Designing a minibinder against a Panacea domain protein

The target is an antitoxin SocA-like Panacea domain-containing protein from Caldicellulosiruptor, or possibly one domain of it. Its sequence is: MEKKYRLYLCDNKEDALLVYVIKRWTEMSKIPLGRTIIQKLCYFLKKSGVPFDFNYELYTYGPFSIDLYDKMDELLVDGVIRDQYSGKEKKEKSVYRVTESAEYLIKKYNGYIMNYKETIDRIINKLKEFTPTQLELLSTILYYIKSYQNFYSKLPTQNEVVCGVKEIKKNKFSEDDIKEKYNFIIENIL

The binder starts as this 63-residue sequence: MKKTRAQRRAEYAAFKVRRDAEMAEFYAELKPRSGEKSRGEIFLEAFVHRFELNQEFNVDELY

Modelled complex:
Amino acid sequence: MEKKYRLYLCDNKEDALLVYVIKRWTEMSKIPLGRTIIQKLCYFLKKSGVPFDFNYELYTYGPFSIDLYDKMDELLVDGVIRDQYSGKEKKEKSVYRVTESAEYLIKKYNGYIMNYKETIDRIINKLKEFTPTQLELLSTILYYIKSYQNFYSKLPTQNEVVCGVKEIKKNKFSEDDIKEKYNFIIENIL
Amino acid sequence: MKKTRAQRRAEYAAFKVRRDAEMAEFYAELKPRSGEKSRGEIFLEAFVHRFELNQEFNVDELY
């Protein structure tokens, strides 16, 4: 008889999908998976067709979903993930890792996860070397593009994105950096 | 004093209602004057306005 794990909050296919994303980032990237990266990664995945039900809005450090924030806490409470630095330092430096309960969950819902594996692995591969600050800019650009596209039913030009991002980020990012990241989004994400 | 999760979620829900109402009002006030502005200016003004309203709910502490 298989050993059963007690999961009070997270024994469903949508949470298993998020857990797979967490596992794959930690396997594919040298950059620790913290609070900023999981927010931006899931935003990119959602906009790439992964069916996350996390509502995003644009805040000080780029797109952020309080729904995802609450879900991460549920994963921690159920012991599906752990914070590697919990109890040592302030939570500002969270580093998430999967547990044995995560392996159970991923196996249980593998049939559903398989529909999105290729997309998840592709997007992680494209993003895995960016720092949290670079992901802030990239996700902000994507957010602007998607908002523009929703409004006009067409893509904004590079200059339109530079203008829009400068209006909200002011001098945080150079024009050249924004142009470079716009080109990355057009060529690799869209 | 630190807010509970329930207090934070209630505040967020109230904020969303207020923000959406303010955006609707913004669009209503903007529409009569749209003949004076390009559609590009209209989008960017609305985008910035929503961003500014979003700053009224501080998520920085959640990082």

The site on the target spans an acidic helix bearing Asp67, Asp70 and Glu74, a loop from Glu57 to Phe64, and an aromatic patch including Tyr143, Tyr144, Tyr148, Phe151 and Tyr152. The binder presents two helices and a loop at its tail. All structures and binding outcomes here are computed predictions, with nothing measured experimentally.

Each mutant is made from, and compared with, the baseline, meaning the best design so far. Target residues are labelled as such; all others are the binder's.

Q: Is combining Arg8 to Asn, Gly40 to Ser, Phe43 to Tyr and Asp60 to Arg harmful or helpful?

A: Harmful, by prediction. In the first helix, Asn8 loses arginine's salt bridge to target Asp70 and its packing against target Tyr69. That may outweigh Ser40's new hydrogen bond to target Glu160, since Tyr43 and Arg60 keep their old partners.

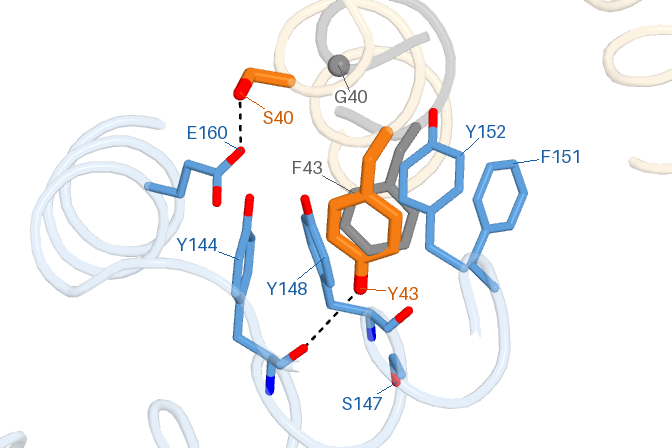
Phe43 to Tyr and Gly40 to Ser near target Tyr148 and Glu160, with old side chains gray, new ones orange and target residues blue. Throughout, dashed lines are the polar contacts of just the one model drawn; a bond that most other predictions lack is treated as absent in the text.

Q: How does a mutant with Arg50 to Tyr and Phe51 to Tyr compare with the baseline in affinity?

A: It is predicted to match closely, and is not kept. In the second helix, position 50 gives up its salt bridge to target Glu57, and position 51 leaves target Tyr59. Tyr12 and Phe57 respectively pick up those partners, perhaps compensating.

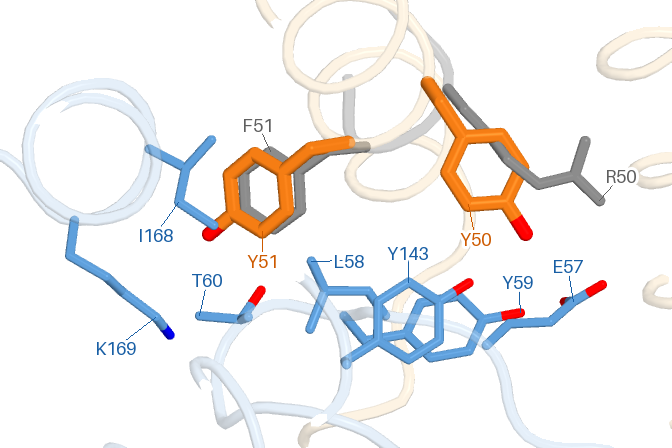
Arg50 to Tyr and Phe51 to Tyr near target Glu57, Leu58 and Ile168.

Q: Evaluate Arg9 to Ile, Phe47 to Leu, Phe51 to Trp and Tyr63 to Phe: better binder, worse binder, or equivalent?

A: A far worse binder, as modelled. Uncharged Ile9 cannot form salt bridges with target Asp67 and Asp70, and the smaller Leu47 no longer reaches target Leu58, Tyr143 or Ser147. Positions 51 and 63 also shed contacts, so blame cannot be assigned singly.

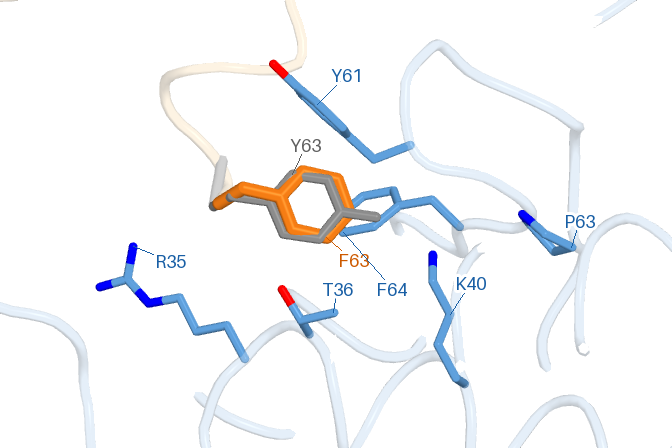
Tyr63 to Phe near target Arg35, Tyr61 and Phe64.

Q: Would a mutant with Arg19 to Tyr, Arg39 to Trp, Phe43 to Ile and Tyr63 to Trp outcompete the baseline?

A: No, it is expected to lose. Ile43 retains target Tyr148 and Phe151 but misses target Tyr144, Ser147 and Tyr152, while Tyr19 trades a salt bridge to target Glu57 for a hydrogen bond. Broader packing by Trp63 apparently cannot compensate.

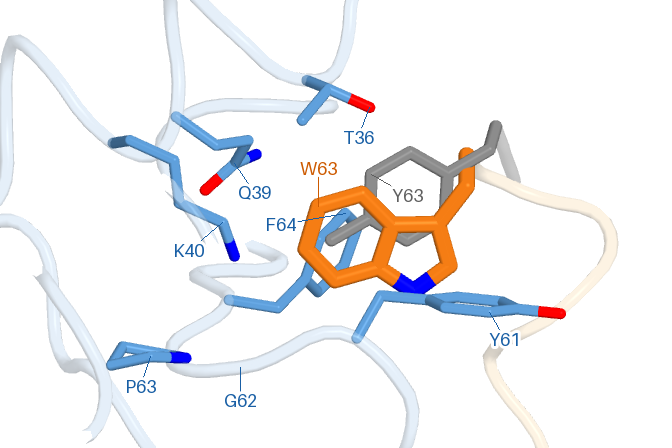
Tyr63 to Trp near target Thr36, Gln39 and Lys40.

Q: Is combining Tyr12 to Leu, Phe47 to Trp, Asn54 to Ile and Tyr63 to Trp harmful or helpful?

A: Harmful, the prediction suggests. Trp47 adds a hydrogen bond to the backbone of target Gly164, but nonpolar Ile54 loses asparagine's bonds to target Glu57 and Leu58. Trp63 this time leaves target Tyr61 and Phe64, so its placement seems to depend on accompanying mutations.

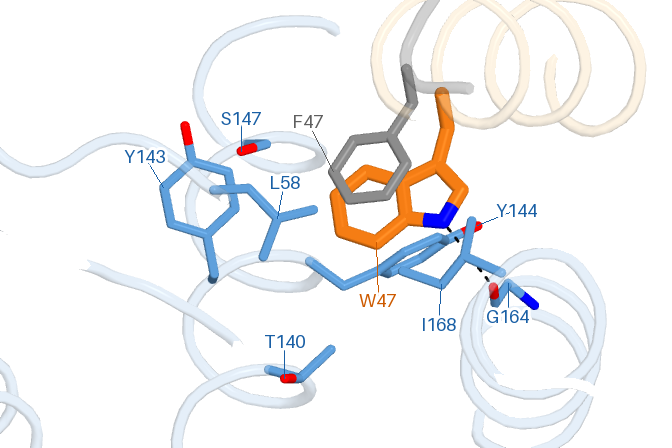
Phe47 to Trp near target Tyr143, Tyr144 and Gly164.

Q: How does a mutant with Arg39 to Phe, Phe51 to Tyr, Phe57 to Ile and Tyr63 to Ala compare with the baseline?

A: Its predicted affinity falls far short. The original residues touch both the target's aromatic patch and its loop, but the mutant cannot be placed reliably, so no new contacts explain the drop.

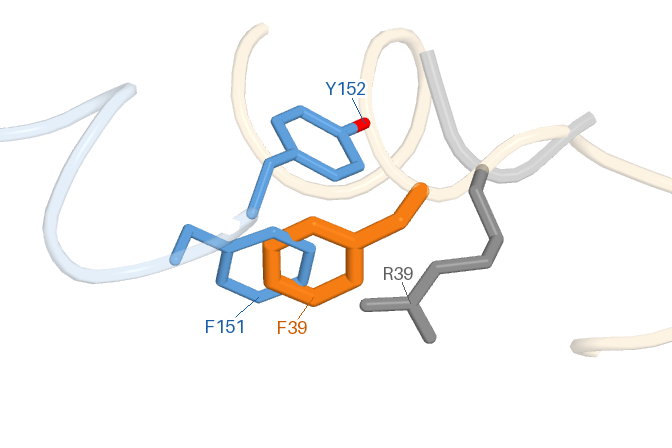
Arg39 to Phe, laid onto the earlier design's pose, near target Phe151 and Tyr152.

Q: Evaluate Arg50 to Leu with Asp60 to Val: better, worse, or equivalent?

A: Equivalent by prediction, so the baseline stays. Leu50 forfeits the salt bridge to target Glu57, while Val60 in the tail keeps target Tyr61 and adds target Thr60. Either the effects cancel or neither matters much.

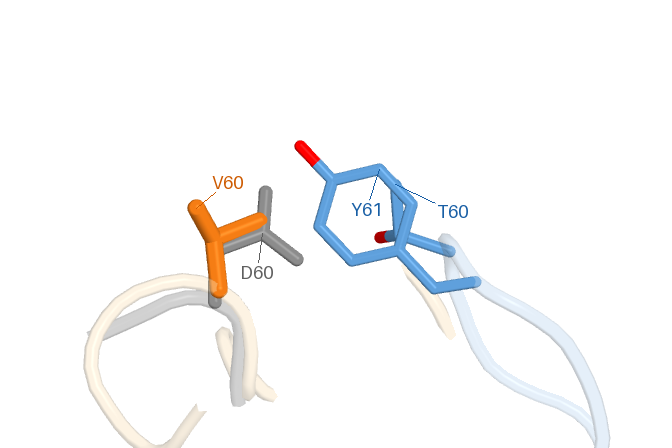
Asp60 to Val beside target Thr60 and Tyr61.

Q: Would a mutant with Arg19 to Ala, Phe43 to Leu, Phe57 to Leu and Leu62 to Met outcompete the baseline?

A: No, it is predicted to lose heavily. Ala19 drops the salt bridge to target Glu57, and Leu43 covers less of the aromatic patch than the ring it replaces. Both tail mutations reduce contact with target Ile66, probably adding to the cost.

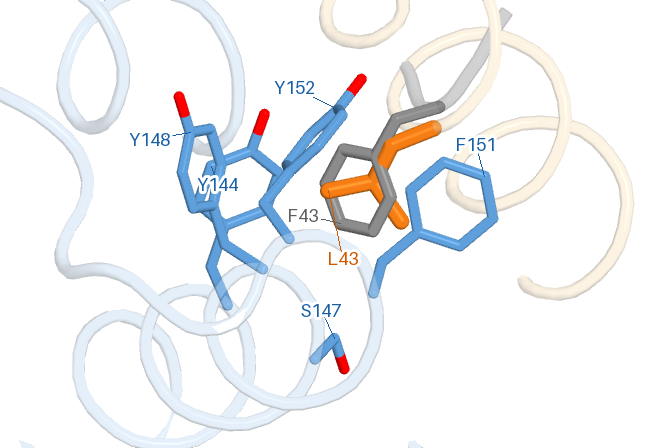
Phe43 to Leu near target Tyr144, Tyr148 and Phe151.

Q: Is combining Arg8 to Gln, Arg19 to Ala, Arg39 to Lys and Ile42 to Lys harmful or helpful?

A: Very harmful, as computed. Salt bridges from positions 5 and 8 to target Asp70 vanish, as does that from position 19 to target Glu57. Lys39 only grazes target Tyr152, where arginine makes firm contact. Lost charge pairing is a likely contributor.

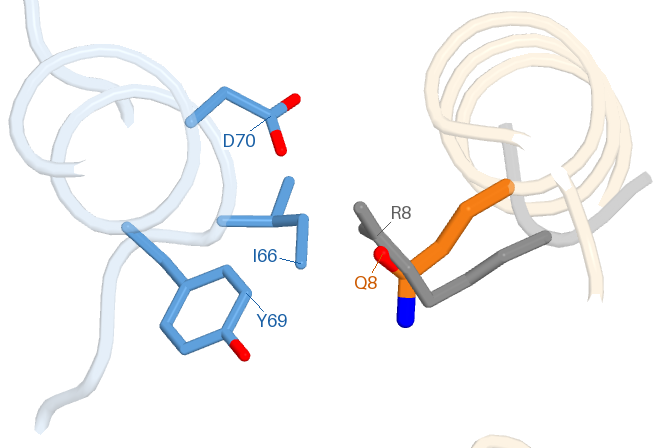
Arg8 to Gln near target Ile66, Tyr69 and Asp70.

Q: How does Arg8 to Gln with Arg9 to Glu compare with the baseline?

A: It falls short in predicted affinity. Both positions lose their salt bridges, and Glu9 sets a negative charge beside target Asp70. With only these neighbours changed, the result suggests that the acidic helix prefers positive partners.

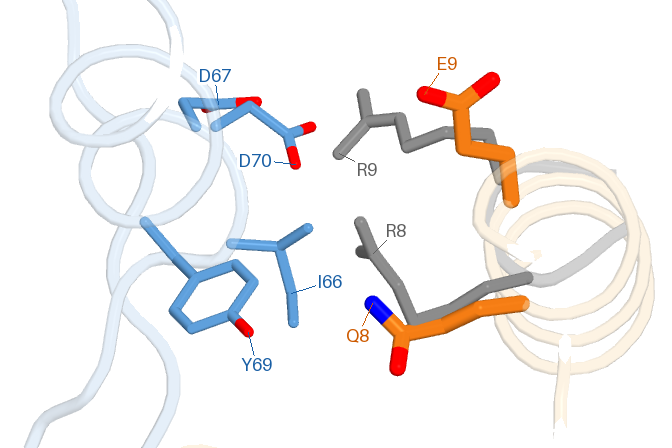
Arg8 to Gln and Arg9 to Glu near target Asp67 and Asp70.

Q: Evaluate Leu44 to Ala with Asp60 to Tyr: better, worse, or equivalent?

A: Equivalent as modelled, and neither mutation is kept. Shortening position 44 removes its contact with target Glu167, which Val48 now touches. Tyr60 adds packing against target Thr60 and a hydrogen bond to the backbone of target Tyr61, possibly balancing the losses.

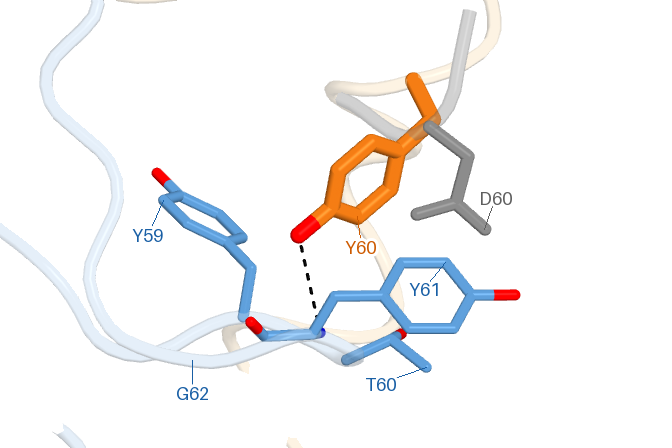
Asp60 to Tyr beside target Thr60 and Tyr61.

Q: Would a mutant with Arg8 to Met, Gly40 to Leu, Phe51 to Val and Tyr63 to Phe outcompete the baseline?

A: No, the prediction is that it loses. Met8 preserves packing against target Tyr69 but not the salt bridge to target Asp70, and the small Val51 misses target Tyr59. New packing by Leu40 and Phe63 seems insufficient in exchange.

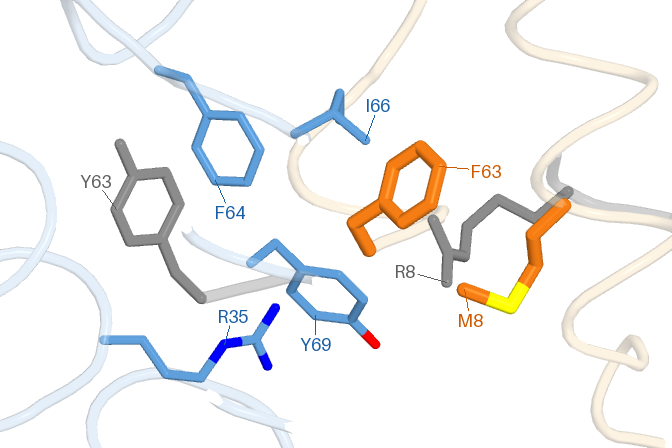
Tyr63 to Phe and Arg8 to Met near target Phe64 and Tyr69, with the old binder laid onto the new pose.

Q: Is combining Phe43 to Met, Phe51 to Leu, Gln55 to Met and Asp60 to Leu harmful or helpful?

A: Very harmful, by prediction. Of the aromatic patch, Met43 holds only target Phe151, and Met55 loses glutamine's hydrogen bond to target Thr60. Hydrophobicity alone seems a poor substitute for a fitted ring or an amide.

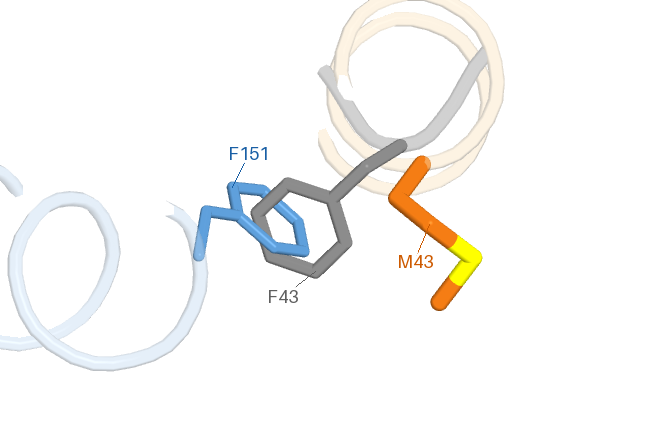
Phe43 to Met near target Phe151, with the old binder laid onto the new pose.

Q: How does Arg8 to His with Phe51 to Leu compare with the baseline?

A: Its computed affinity falls short. Leu51 here keeps phenylalanine's partners, target Leu58, Tyr59 and Ile168. The shorter, mostly neutral His8 loses target Tyr69 and Asp70, making it the likelier cause, though it is not tested alone.

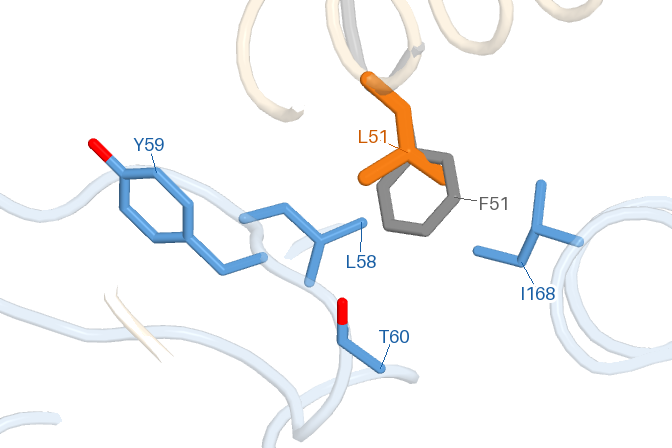
Phe51 to Leu near target Leu58, Tyr59 and Ile168.

Q: Evaluate Arg19 to His with Gln55 to Thr: better, worse, or equivalent?

A: A worse binder, as predicted. His19 loses the salt bridge to target Glu57, although Lys16 forms one instead. Thr55 no longer hydrogen bonds to target Thr60, perhaps because its hydroxyl lacks an amide's reach.

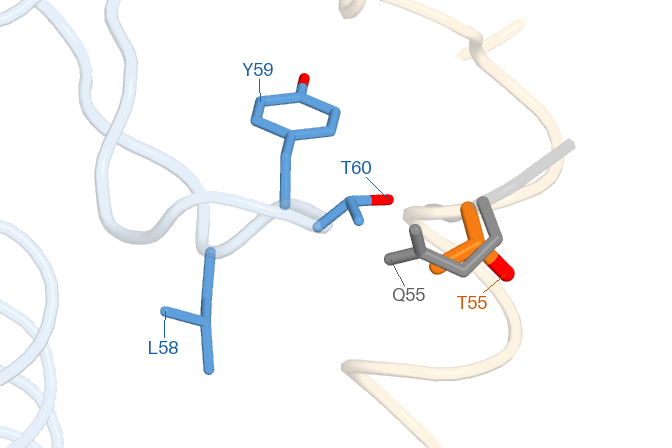
Gln55 to Thr beside target Leu58, Tyr59 and Thr60.

Q: Would a mutant with Arg19 to Phe, Arg50 to Tyr, Phe51 to Tyr and Tyr63 to Gln outcompete the baseline?

A: Yes, it is predicted to, and all four mutations enter the baseline. Both arginines' salt bridges to target Glu57 go, but Tyr50 hydrogen bonds to target Glu57, Tyr143 and the Leu58 backbone, resting against the latter two. Tyr51 and Gln63 keep their predecessors' packing.

Linking the target's loop and aromatic patch may explain the gain. Yet the same two tyrosines alone make no clear difference, so Phe19, Gln63 or both seem necessary. The contacts do not show why, and Phe19 has no lasting target partner.

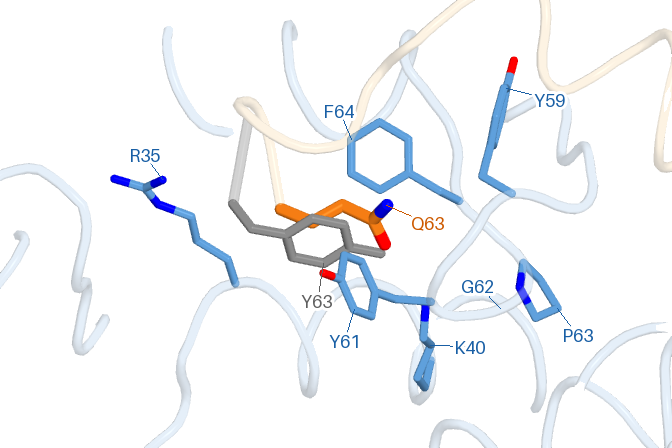
Tyr63 to Gln near target Arg35, Tyr61 and Phe64.

Q: Is combining Arg5 to Tyr, Arg8 to His, Phe57 to Tyr and Val59 to Asn harmful or helpful?

A: Very harmful, as modelled. Tyr5 offers a hydrogen bond to target Asp70 in place of salt bridges to target Asp70, Asp73 and Glu74, and His8 disengages. The more polar Tyr57 and Asn59 abandon the hydrophobic surface around target Ile66. Both kinds of loss probably matter.

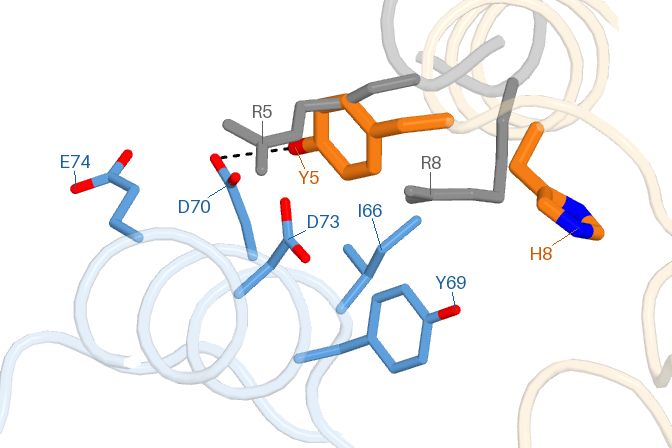
Arg5 to Tyr and Arg8 to His near target Asp70, Asp73 and Glu74.

Q: How does Arg39 to Glu with Gln55 to Asn compare with the baseline?

A: It outperforms it in predicted affinity, and both mutations are kept. Arg39 sits near the similarly positive target Lys154, whereas Glu39 forms a salt bridge with it and still holds target Tyr152. Asn55 preserves glutamine's hydrogen bonds to target Leu58 and Thr60. The charge reversal is the likelier cause, though it is not isolated.

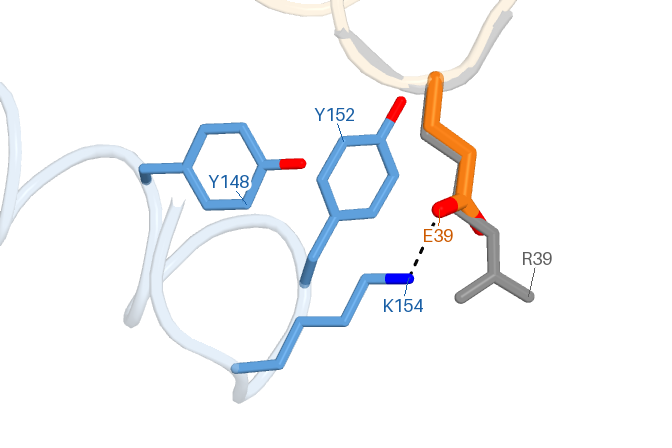
Arg39 to Glu near target Tyr152 and Lys154.

The best design overall carries Arg19 to Phe, Arg39 to Glu, Arg50 to Tyr, Phe51 to Tyr, Gln55 to Asn and Tyr63 to Gln. It is predicted to bind better than the start, with a confidently modelled interface. Its sequence is: MKKTRAQRRAEYAAFKVRFDAEMAEFYAELKPRSGEKSEGEIFLEAFVHYYELNNEFNVDELQ

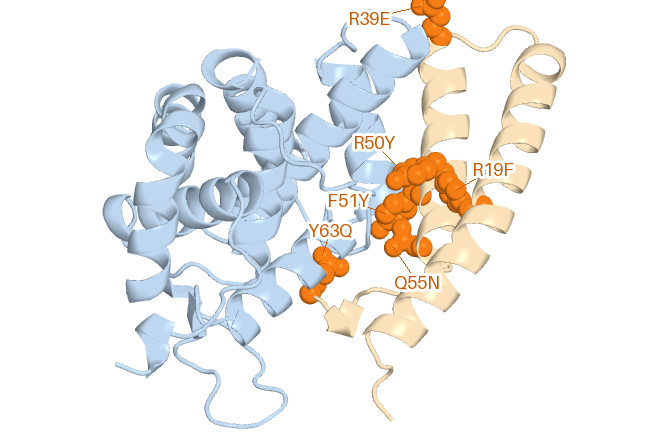
The final complex, with the target pale blue, the binder pale orange and side chains that differ from the start as orange spheres.

Because mutations always come in groups, lessons about single positions remain inferences. The predictions favor matched charges: Arg5, Arg8 and Arg9 facing the target's acidic helix, and Glu39 facing target Lys154. They favor Phe43 and Phe47 on the aromatic patch, and Tyr50 and Tyr51 beside the target loop when Phe19 and Gln63 accompany them. That loop also appears to want amides at binder positions 54 and 55, while hydrophobic Phe57, Val59 and Leu62 cover the surface around target Phe64 and Ile66. Binder positions 44 and 60 look more forgiving.

The predictions argue against removing the arginines at positions 5, 8 and 9, replacing the phenylalanines at 43 and 47, giving up the amides at 54 and 55, or making the tail's hydrophobic anchors polar.